# Substitutions at the interface between a minibinder and a sigma-70 region 4 domain protein

The target was the RNA polymerase sigma-70 region 4 domain-containing protein of *Alloiococcus otitis*, and the binder was a minibinder whose starting sequence served as the first working design.

Target sequence: MTPREYFQQCLTLDHAVTEKQNQYELVKASILSASKISDVNVQSSPTRTHEDKLHRLFKLHDDVDKQVDELVDYKLKLSMEVNELSDDRYRMVLSERYFKGKTFEQIAQQHHYSVRWVRKLHEQALRAFEKLFPHKFMRTF

Starting binder sequence: QRRFSAADIREYLQEEDPAAFAEFRQEVKELFRTGNLGVDINEILLEFIKANGLEDLITEEEWKELQQ

Predicted structure:
Amino acid sequence: MTPREYFQQCLTLDHAVTEKQNQYELVKASILSASKISDVNVQSSPTRTHEDKLHRLFKLHDDVDKQVDELVDYKLKLSMEVNELSDDRYRMVLSERYFKGKTFEQIAQQHHYSVRWVRKLHEQALRAFEKLFPHKFMRTF
Amino acid sequence: QRRFSAADIREYLQEEDPAAFAEFRQEVKELFRTGNLGVDINEILLEFIKANGLEDLITEEEWKELQQ
Repeated sequence: MTPREYFQQCLTLDHAVTEKQNQYELVKASILSASKISDVNVQSSPTRTHEDKLHRLFKLHDDVDKQVDELVDYKLKLSMEVNELSDDRYRMVLSERYFKGKTFEQIAQQHHYSVRWVRKLHEQALRAFEKLFPHKFMRTF
Repeated sequence: QRRFSAADIREYLQEEDPAAFAEFRQEVKELFRTGNLGVDINEILLEFIKANGLEDLITEEEWKELQQ
């Protein structure tokens, strides 16, 4: 596993949480819309389809909760490790890219750097991180 | 040699007051749960420390360094 792949997991986990949260919101909205449509029929009991949607909503809520726990733990761990880097610019670029999810273009604009310089800092930061934690990236033969 | 930072405060909190650390972690989790994935965990930590009267974990000089 490369240092880039190690940090990329933050962004992968961000996307997983977002996707599951979107699924949750869609199912929730489907249930709420069905309830408003049935207001005219005051005596309606829940259908099997309605019960299936509620069960799915509960499961999605639980899945989002578990994925958020994983994301929090991963970002807290990486944040502690990034903090061991001595160069403020390395800590900044890794935090902006992987904890805040900014693109290199956004980082460059916000910090008044060129995009080329931000990419160079990023590569230097990953190399510095690898030197601090060599056992994480050691290949076995 | 690296500067003192918010991550150092998190380490102190986790070791010295695990219950407060669990509360902090829960606040971060709630922010992520509601779609705030790009939050600055270090800023959240500093706000948590102030809101819970935990400033005694660090010195005045360390506080000043973090707020620069």

Every structure described here, and every effect on binding, was computed by a structure prediction model that scored the interface; nothing was measured.

## 1. L37Y/I41Y

L37Y/I41Y was predicted to be a large loss for binding, and the working design was kept. In that design, Leu37 sat in a loop and packed on the target's Asp14 and Val17, while its backbone hydrogen-bonded to the target's Lys75. Ile41, at helix 3, packed on the target's Leu76. The model could not place the mutant reliably, so no new contacts could be read for either tyrosine. Tyrosine is bulkier than isoleucine and carries a polar hydroxyl, which may have suited the hydrophobic Leu76 less well, but the two substitutions were not separated.

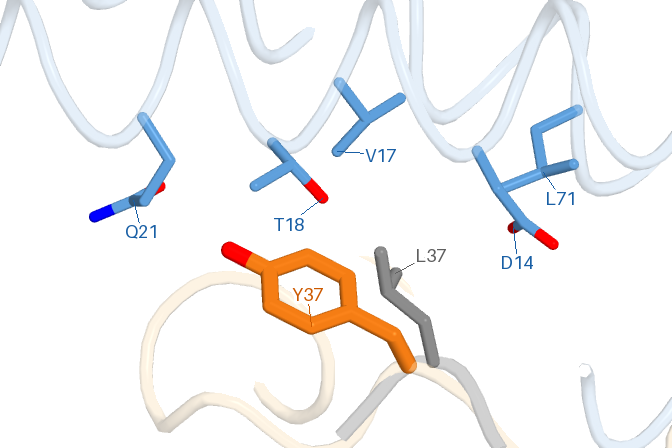
Close-up of L37Y with target residues Asp14, Val17, Thr18, Gln21 and Leu71; the old side chain is gray, the new one orange and the target's residues blue. Dashes in these pictures mark polar contacts in a single prediction; a bond that most other predictions lack is treated as absent in the text.

## 2. E11A/L37F

Once E11A/L37F was in the sequence, affinity was predicted to be higher, and the mutant became the working design. Glu11, on helix 1, had made only marginal contact with the target's Met80; Ala11 packed against it. Phe37 kept the contacts of Leu37 with the target's Asp14 and Val17, as well as the backbone hydrogen bond to Lys75, and added packing on the target's Leu71. Elsewhere, the side chain of Arg10 gained a hydrogen bond to the backbone of the target's Leu76, while Phe32 lost its packing on Val68. The larger hydrophobic surface of Phe37 may have contributed, although the gain belongs to the pair.

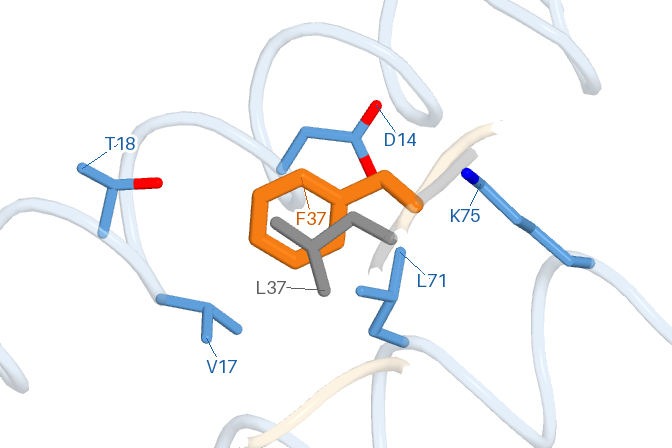
Close-up of L37F with target residues Asp14, Val17, Thr18, Leu71 and Lys75.

## 3. D40W

Affinity of the binder for the target following D40W, with the working design as reference, was predicted to decrease sharply, so Asp40 was retained. This loop residue packed on the target's Lys100 and formed a salt bridge with it. No dependable pose was obtained for Trp40, and its contacts are therefore unknown. A plausible reason for the loss is that tryptophan has no negative charge with which to pair with the lysine.

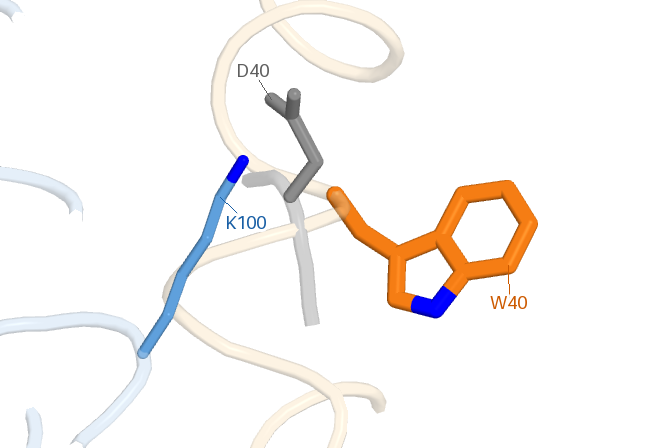
Close-up of D40W with target residue Lys100.

## 4. G38E

In comparison to the working design, the mutant carrying G38E showed a large predicted loss of affinity for the target, and it was not carried forward. Gly38, in the same loop, had lain at the margin of the target's Phe99 and Lys100. Glu38 packed on Lys100, a partner of opposite charge, so the new contact does not itself explain the result. The losses lay elsewhere: Arg10 no longer packed on the target's Met80, the backbone of Phe37 lost its hydrogen bond to Lys75, and Ile41 lost its packing on Leu76. The larger, charged side chain may have disturbed the neighboring contacts.

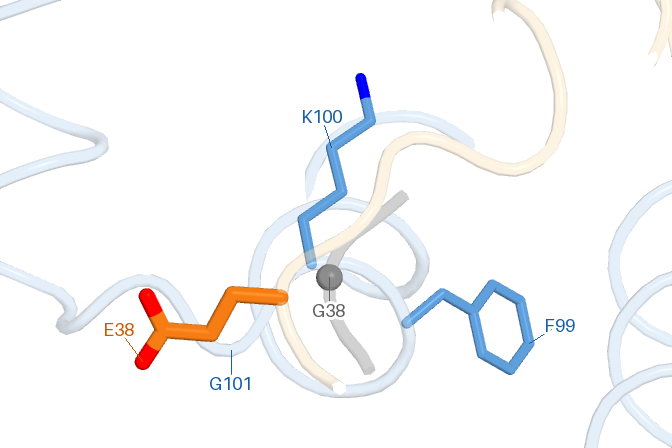
Close-up of G38E with target residues Phe99, Lys100 and Gly101.

## 5. R25H/R33L

In our computational screen, R25H/R33L was predicted to weaken binding strongly, and both arginines stayed in the working design. Both belong to helix 2. The side chain of Arg25 hydrogen-bonded to the backbone of the target's Asp69, formed salt bridges with Asp69 and Asp73, and packed on Val72; Arg33 formed a salt bridge with the target's Asp65. The mutant had no trustworthy pose. The loss would be consistent with weaker positive charge opposite these aspartates, since histidine is at most partly charged near neutral pH and leucine is uncharged. The share of each substitution remained unresolved.

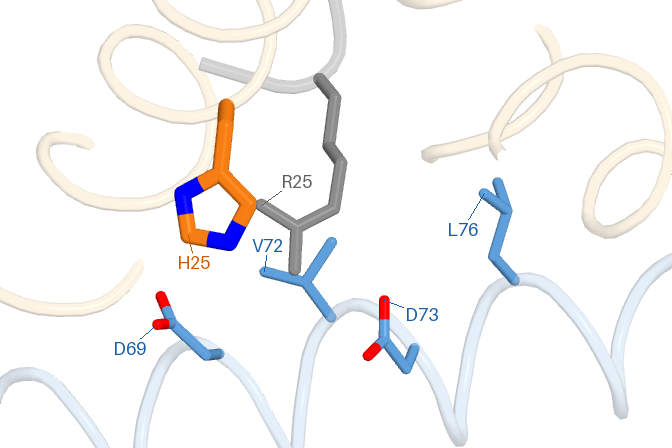
Close-up of R25H with target residues Asp69, Val72, Asp73 and Leu76.

## 6. R33H

The predicted effect of R33H was unfavorable for binding, and Arg33 was again retained. His33 lost the salt bridge to the target's Asp65 but was not short of contacts: it hydrogen-bonded to the target's Gln21, His61 and Asp65, and packed on His61 and Val64. The binder also shifted on the target. Ser5 lost its hydrogen bond to Asn83 and Arg10 its hydrogen bond to the backbone of Leu76, whereas Arg3 now packed on Arg91 and Ala7 moved its packing from Asn83 to Leu76 and Met80. The weaker positive charge of histidine beside Asp65 probably mattered, though the shift makes any single cause uncertain.

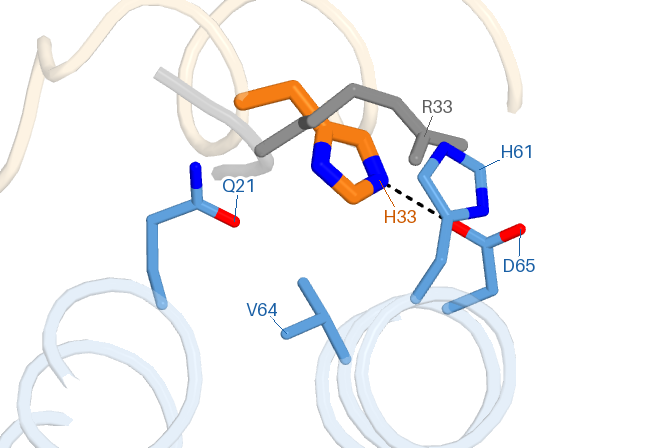
Close-up of R33H, with the old binder laid onto the new pose, and target residues Gln21, His61, Val64 and Asp65.

## 7. F37Q

F37Q was predicted to be a gain for binding, and Gln37 entered the working design. Phe37 had packed on the target's Asp14, Val17 and Leu71. Gln37 kept the packing on Asp14 and Leu71, gave up that on Val17, and added side-chain hydrogen bonds to Asp14 and Thr18. The backbone hydrogen bond to the target's Lys75 was unaffected. As the only substitution made, F37Q accounts for the gain, which probably reflects the ability of glutamine, unlike phenylalanine, to hydrogen-bond with these polar neighbors.

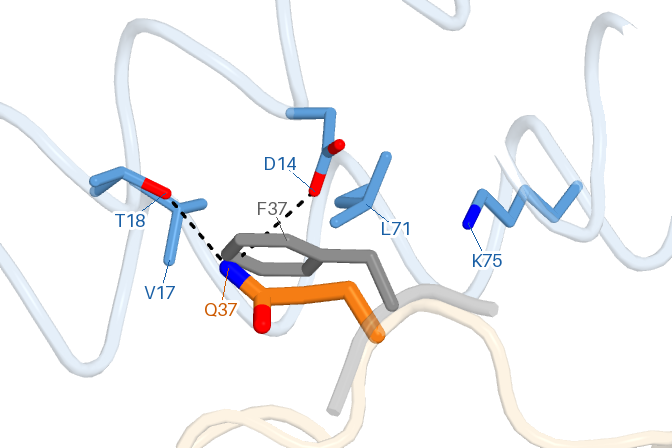
Close-up of F37Q with target residues Asp14, Val17, Thr18, Leu71 and Lys75.

## 8. R2W/V28A/Q37Y

Once R2W/V28A/Q37Y was in the sequence, affinity was predicted to be much lower, and the working design stood. Arg2, in the N-terminal loop, hydrogen-bonded through its side chain to the backbone of the target's Asn83, packed on Asn83, Glu84 and Ser86, and formed a salt bridge with Glu84. Val28, on helix 2, packed on the target's Val72, and Gln37 made the contacts described above. The mutant's pose was too uncertain to interpret. Tryptophan cannot replace the charge of Arg2 opposite Glu84, which may be part of the reason, but the three substitutions cannot be told apart.

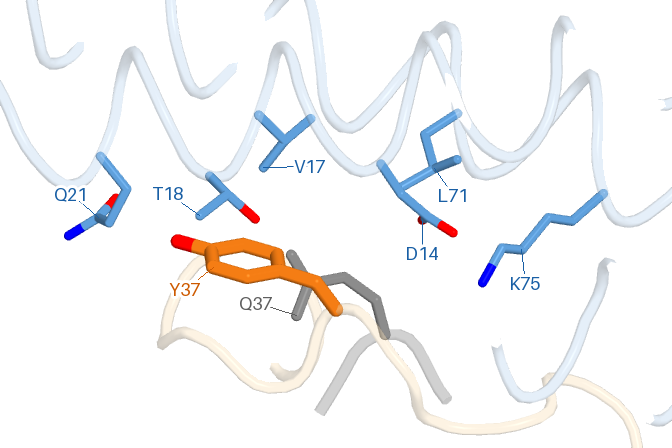
Close-up of Q37Y with target residues Asp14, Val17, Thr18, Gln21, Leu71 and Lys75.

## 9. R10M/F21Y/I58V

Affinity of the binder for the target following R10M/F21Y/I58V, with the working design as reference, was predicted to increase, and all three substitutions were carried forward. Met10, on helix 1, kept the packing of Arg10 on the target's Leu76 and Met80 but lost its hydrogen bonds to Ser79 and to the backbone of Leu76. Tyr21 remained at the edge of the interface, near the same two hydrophobic residues, and position 58 had no lasting contact before or after. Elsewhere, Arg25 gained packing on Leu76, and the backbones of Phe32 and Arg33 gained hydrogen bonds to the target's Gln21. An uncharged, hydrophobic methionine may suit Leu76 and Met80 better than arginine, but R10M was not tested alone.

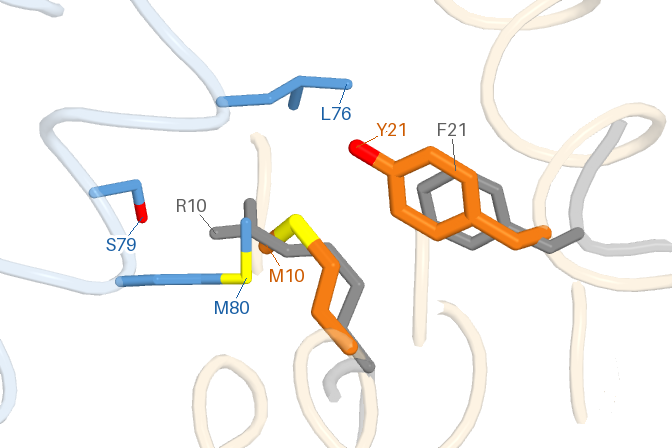
Close-up of R10M and F21Y with target residues Leu76, Ser79 and Met80.

## 10. S5T/G38H

In comparison to the working design, the mutant carrying S5T/G38H showed essentially no predicted change in affinity for the target, and it was not adopted. Thr5 preserved the hydrogen bond of Ser5 to the target's Asn83, as might be expected of another hydroxyl side chain. His38 hydrogen-bonded to the target's Asp14 and packed on Lys100 and Gly101, where Gly38 had made only slight contact. Beside it, the side chain of Gln37 gained a hydrogen bond to the backbone of Asp14 but lost its packing on that residue. The added contacts brought no predicted benefit.

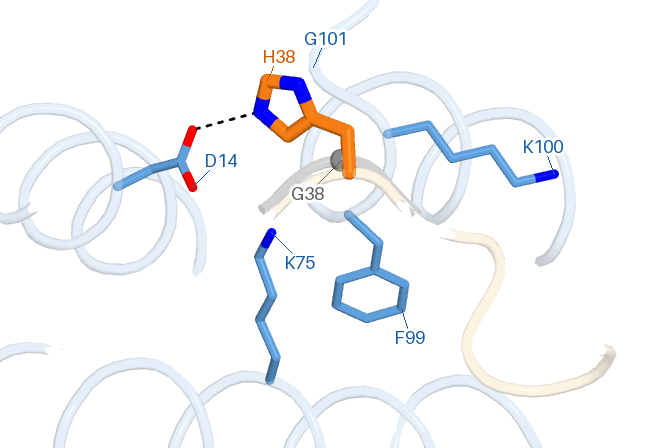
Close-up of G38H with target residues Asp14, Lys75, Phe99, Lys100 and Gly101.

## 11. A19R

In our computational screen, A19R was predicted to leave binding essentially unchanged, and Ala19 was kept. Position 19 lies on helix 2, away from the target, and neither alanine nor arginine made a lasting contact there. With no partner in reach, the added positive charge had little to act on.

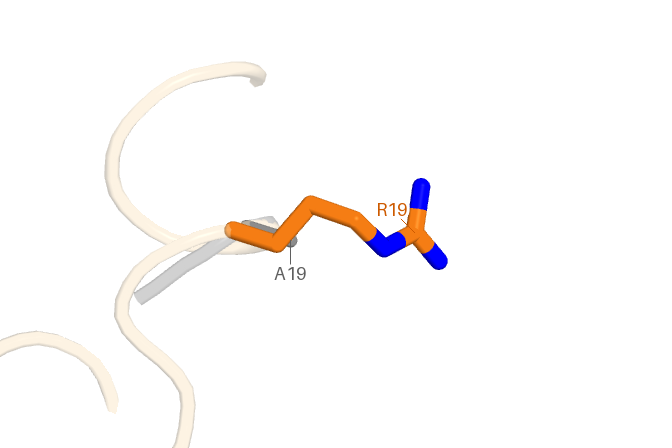
Close-up of A19R, with no target residue near enough to be drawn.

## 12. S5T/Q37I

The predicted effect of S5T/Q37I was unfavorable for binding, and the working design was retained. Thr5 again kept the hydrogen bond to the target's Asn83. In the working design, Gln37 now packed on the target's Asp14, Val17 and Leu71 and hydrogen-bonded to Thr18. Ile37 still packed on Asp14 and Leu71, and its backbone still bonded to Lys75, but the contacts with Val17 and Thr18 were gone. Isoleucine cannot form a side-chain hydrogen bond, which is the likelier source of the loss, although Q37I was not isolated.

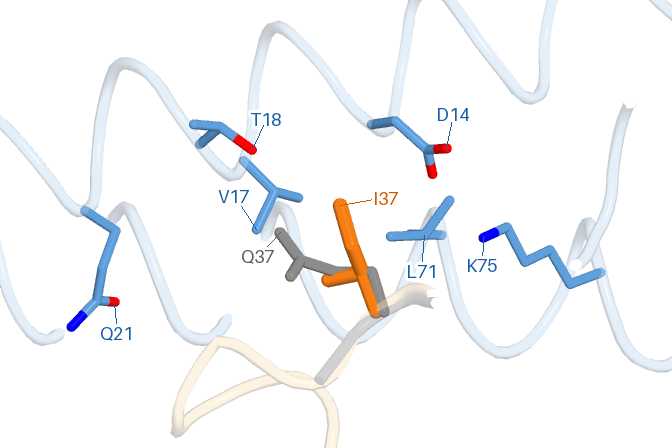
Close-up of Q37I with target residues Asp14, Val17, Thr18, Gln21, Leu71 and Lys75.

## 13. Q37P

Q37P was predicted to be a large loss for binding, and Gln37 stayed in place. Pro37 retained the packing on the target's Asp14, Val17 and Leu71 and the backbone hydrogen bond to Lys75, but not the side-chain hydrogen bond to Thr18. Further away, Ala11 lost its packing on Met80, the backbone of Phe32 lost its hydrogen bond to Gln21, and Arg2 packed on the target's Arg91, bringing like charges together. The rigid ring of proline may have disturbed the loop, since the contacts at position 37 alone hardly explain so large an effect.

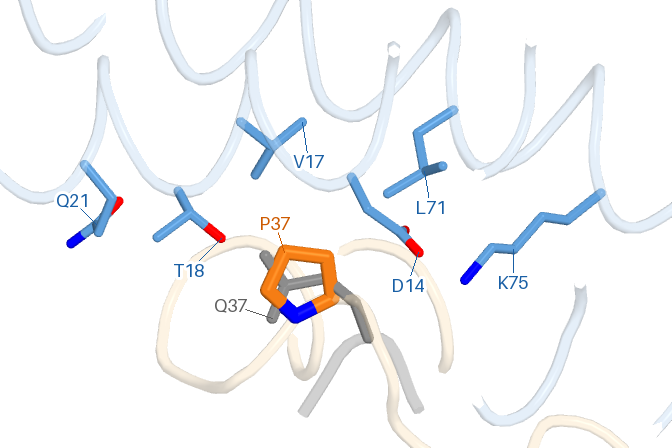
Close-up of Q37P with target residues Asp14, Val17, Thr18, Gln21, Leu71 and Lys75.

## 14. R3M/Y21F

Once R3M/Y21F was in the sequence, affinity was predicted to be about the same, and neither substitution was adopted. Arg3 had made only a marginal contact with the target's Arg91, and Met3 made none that lasted. Phe21 stayed near the target's Leu76 but no longer reached Met80. Both residues sat at the periphery, so exchanging them probably disturbed little.

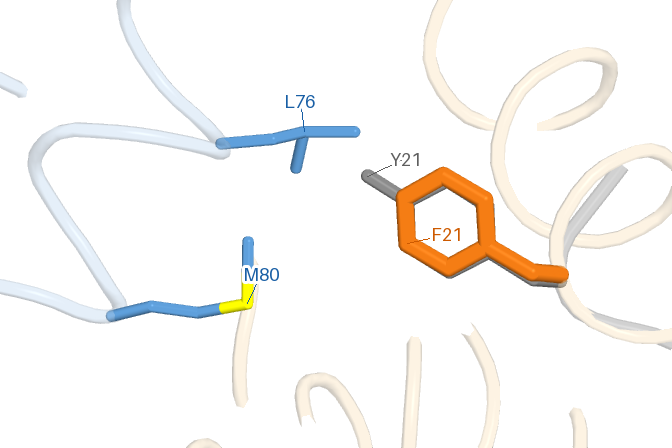
Close-up of Y21F with target residues Leu76 and Met80.

## 15. N36D/Q37I/G38H

Affinity of the binder for the target following N36D/Q37I/G38H, with the working design as reference, was predicted to decrease, and the mutant was set aside. Position 36 had no lasting target contact with either residue. Ile37 again lost the contacts with the target's Val17 and Thr18, while His38 again bonded to Asp14 and packed on Lys100 and Gly101. New contacts also arose from Arg2 to Asn83, Phe32 to Val68 and Arg33 to His61, without offsetting the loss. The missing hydrogen bond to Thr18 is a reasonable explanation, but the substitutions were made together.

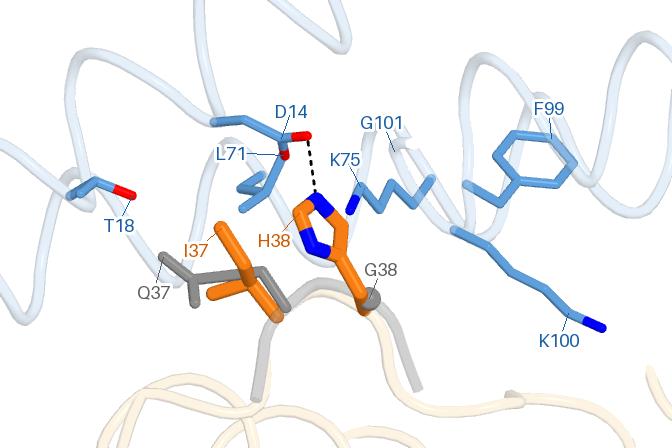
Close-up of Q37I and G38H with target residues Asp14, Thr18, Leu71, Lys75, Phe99, Lys100 and Gly101.

## 16. Y21I/K29E/I41L

In comparison to the working design, the mutant carrying Y21I/K29E/I41L showed a large predicted loss of affinity for the target, and it was rejected. Lys29, on helix 2, formed salt bridges with the target's Asp65 and Asp69; Glu29 instead placed a negative charge close to Asp69, and this repulsion is the most evident reason for the loss. Ile21 lost the slight contacts of Tyr21, whereas Leu41 still packed on Leu76 and also reached Lys75. At the N-terminal end, the hydrogen bonds of Arg2 and Ser5 to Asn83 disappeared. The individual contributions were not resolved.

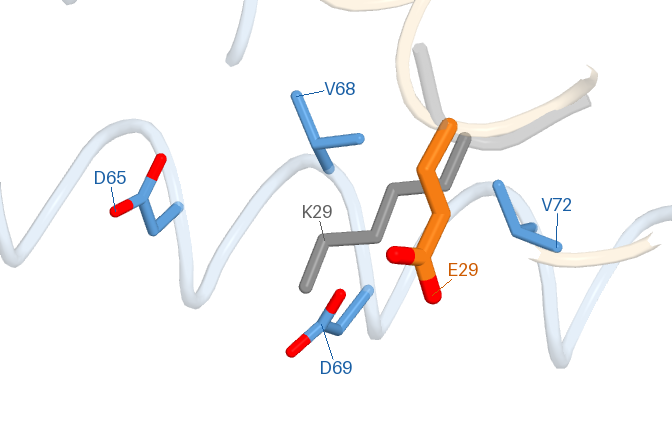
Close-up of K29E with target residues Asp65, Val68, Asp69 and Val72.

## 17. F24Y/R25L/F32P

In our computational screen, F24Y/R25L/F32P was predicted to weaken binding strongly, and the working design remained unchanged. All three positions lie on helix 2. Phe24 packed on the target's Leu76, Arg25 paired with Asp69 and Asp73, and Phe32 packed on Leu71, Val72 and Lys75 while its backbone bonded to Gln21. The model settled on no credible arrangement for the mutant. Proline tends to disrupt helices, which may have contributed, but the loss cannot be assigned to one substitution.

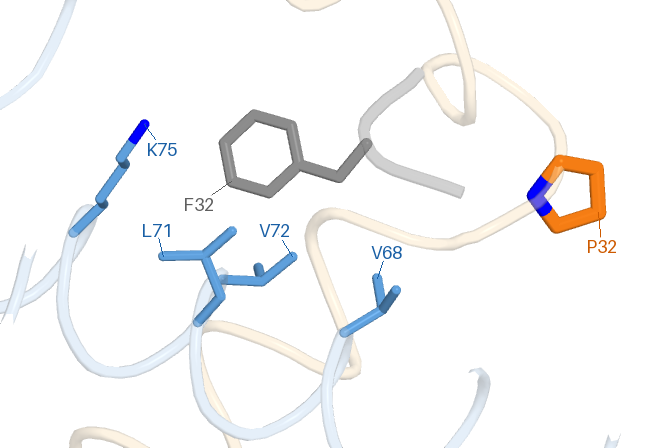
Close-up of F32P, laid onto the pose of the earlier design, with target residues Val68, Leu71, Val72 and Lys75.

## The final design

The best design overall was the working design reached with R10M/F21Y/I58V, which also carried E11A and Gln37. Its predicted affinity was far higher than that of the starting design, and its interface was modelled with confidence.

Final binder sequence: QRRFSAADIMAYLQEEDPAAYAEFRQEVKELFRTGNQGVDINEILLEFIKANGLEDLVTEEEWKELQQ

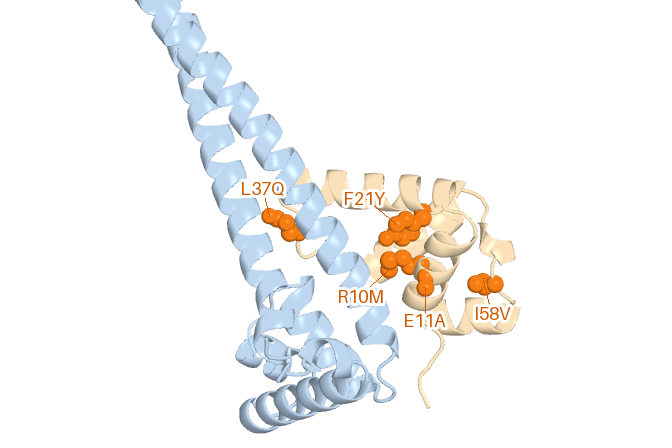
The whole final complex, with the target in pale blue, the binder in pale orange and the side chains that differ from the start as orange spheres.

## What this target wants from a binder

The predictions favored a binder that matches charge along one side of helix 2 and hydrophobic surface beside it. Arg25, Lys29 and Arg33 face the target's Asp65, Asp69 and Asp73, and positive side chains are favored there. R33H alone was unfavorable; the losses with R25H, R25L and K29E agree, but came in combinations. Asp40 should stay negative opposite Lys100, since D40W alone was a large loss. Arg2 appears suited to Glu84, though it was replaced only alongside other residues.

Hydrophobic side chains suit the target's Leu71, Val72, Leu76 and Met80. Phe24, Val28, Phe32 and Ile41 fill this role, and Met10 and Ala11 probably help, although neither was isolated.

Position 37 asks for more than bulk. Glutamine, which packs and also hydrogen-bonds to Thr18, was favored over phenylalanine in a direct comparison. Proline is best avoided, isoleucine was unfavorable in both combinations tested, and tyrosine appeared only in mutants with large losses. At position 38, glutamate should be avoided, while histidine offered no evident advantage over glycine. A hydroxyl side chain at position 5 serves Asn83, with serine and threonine apparently interchangeable. Changes at positions 3, 19 and 21 promise little, as these residues scarcely meet the target.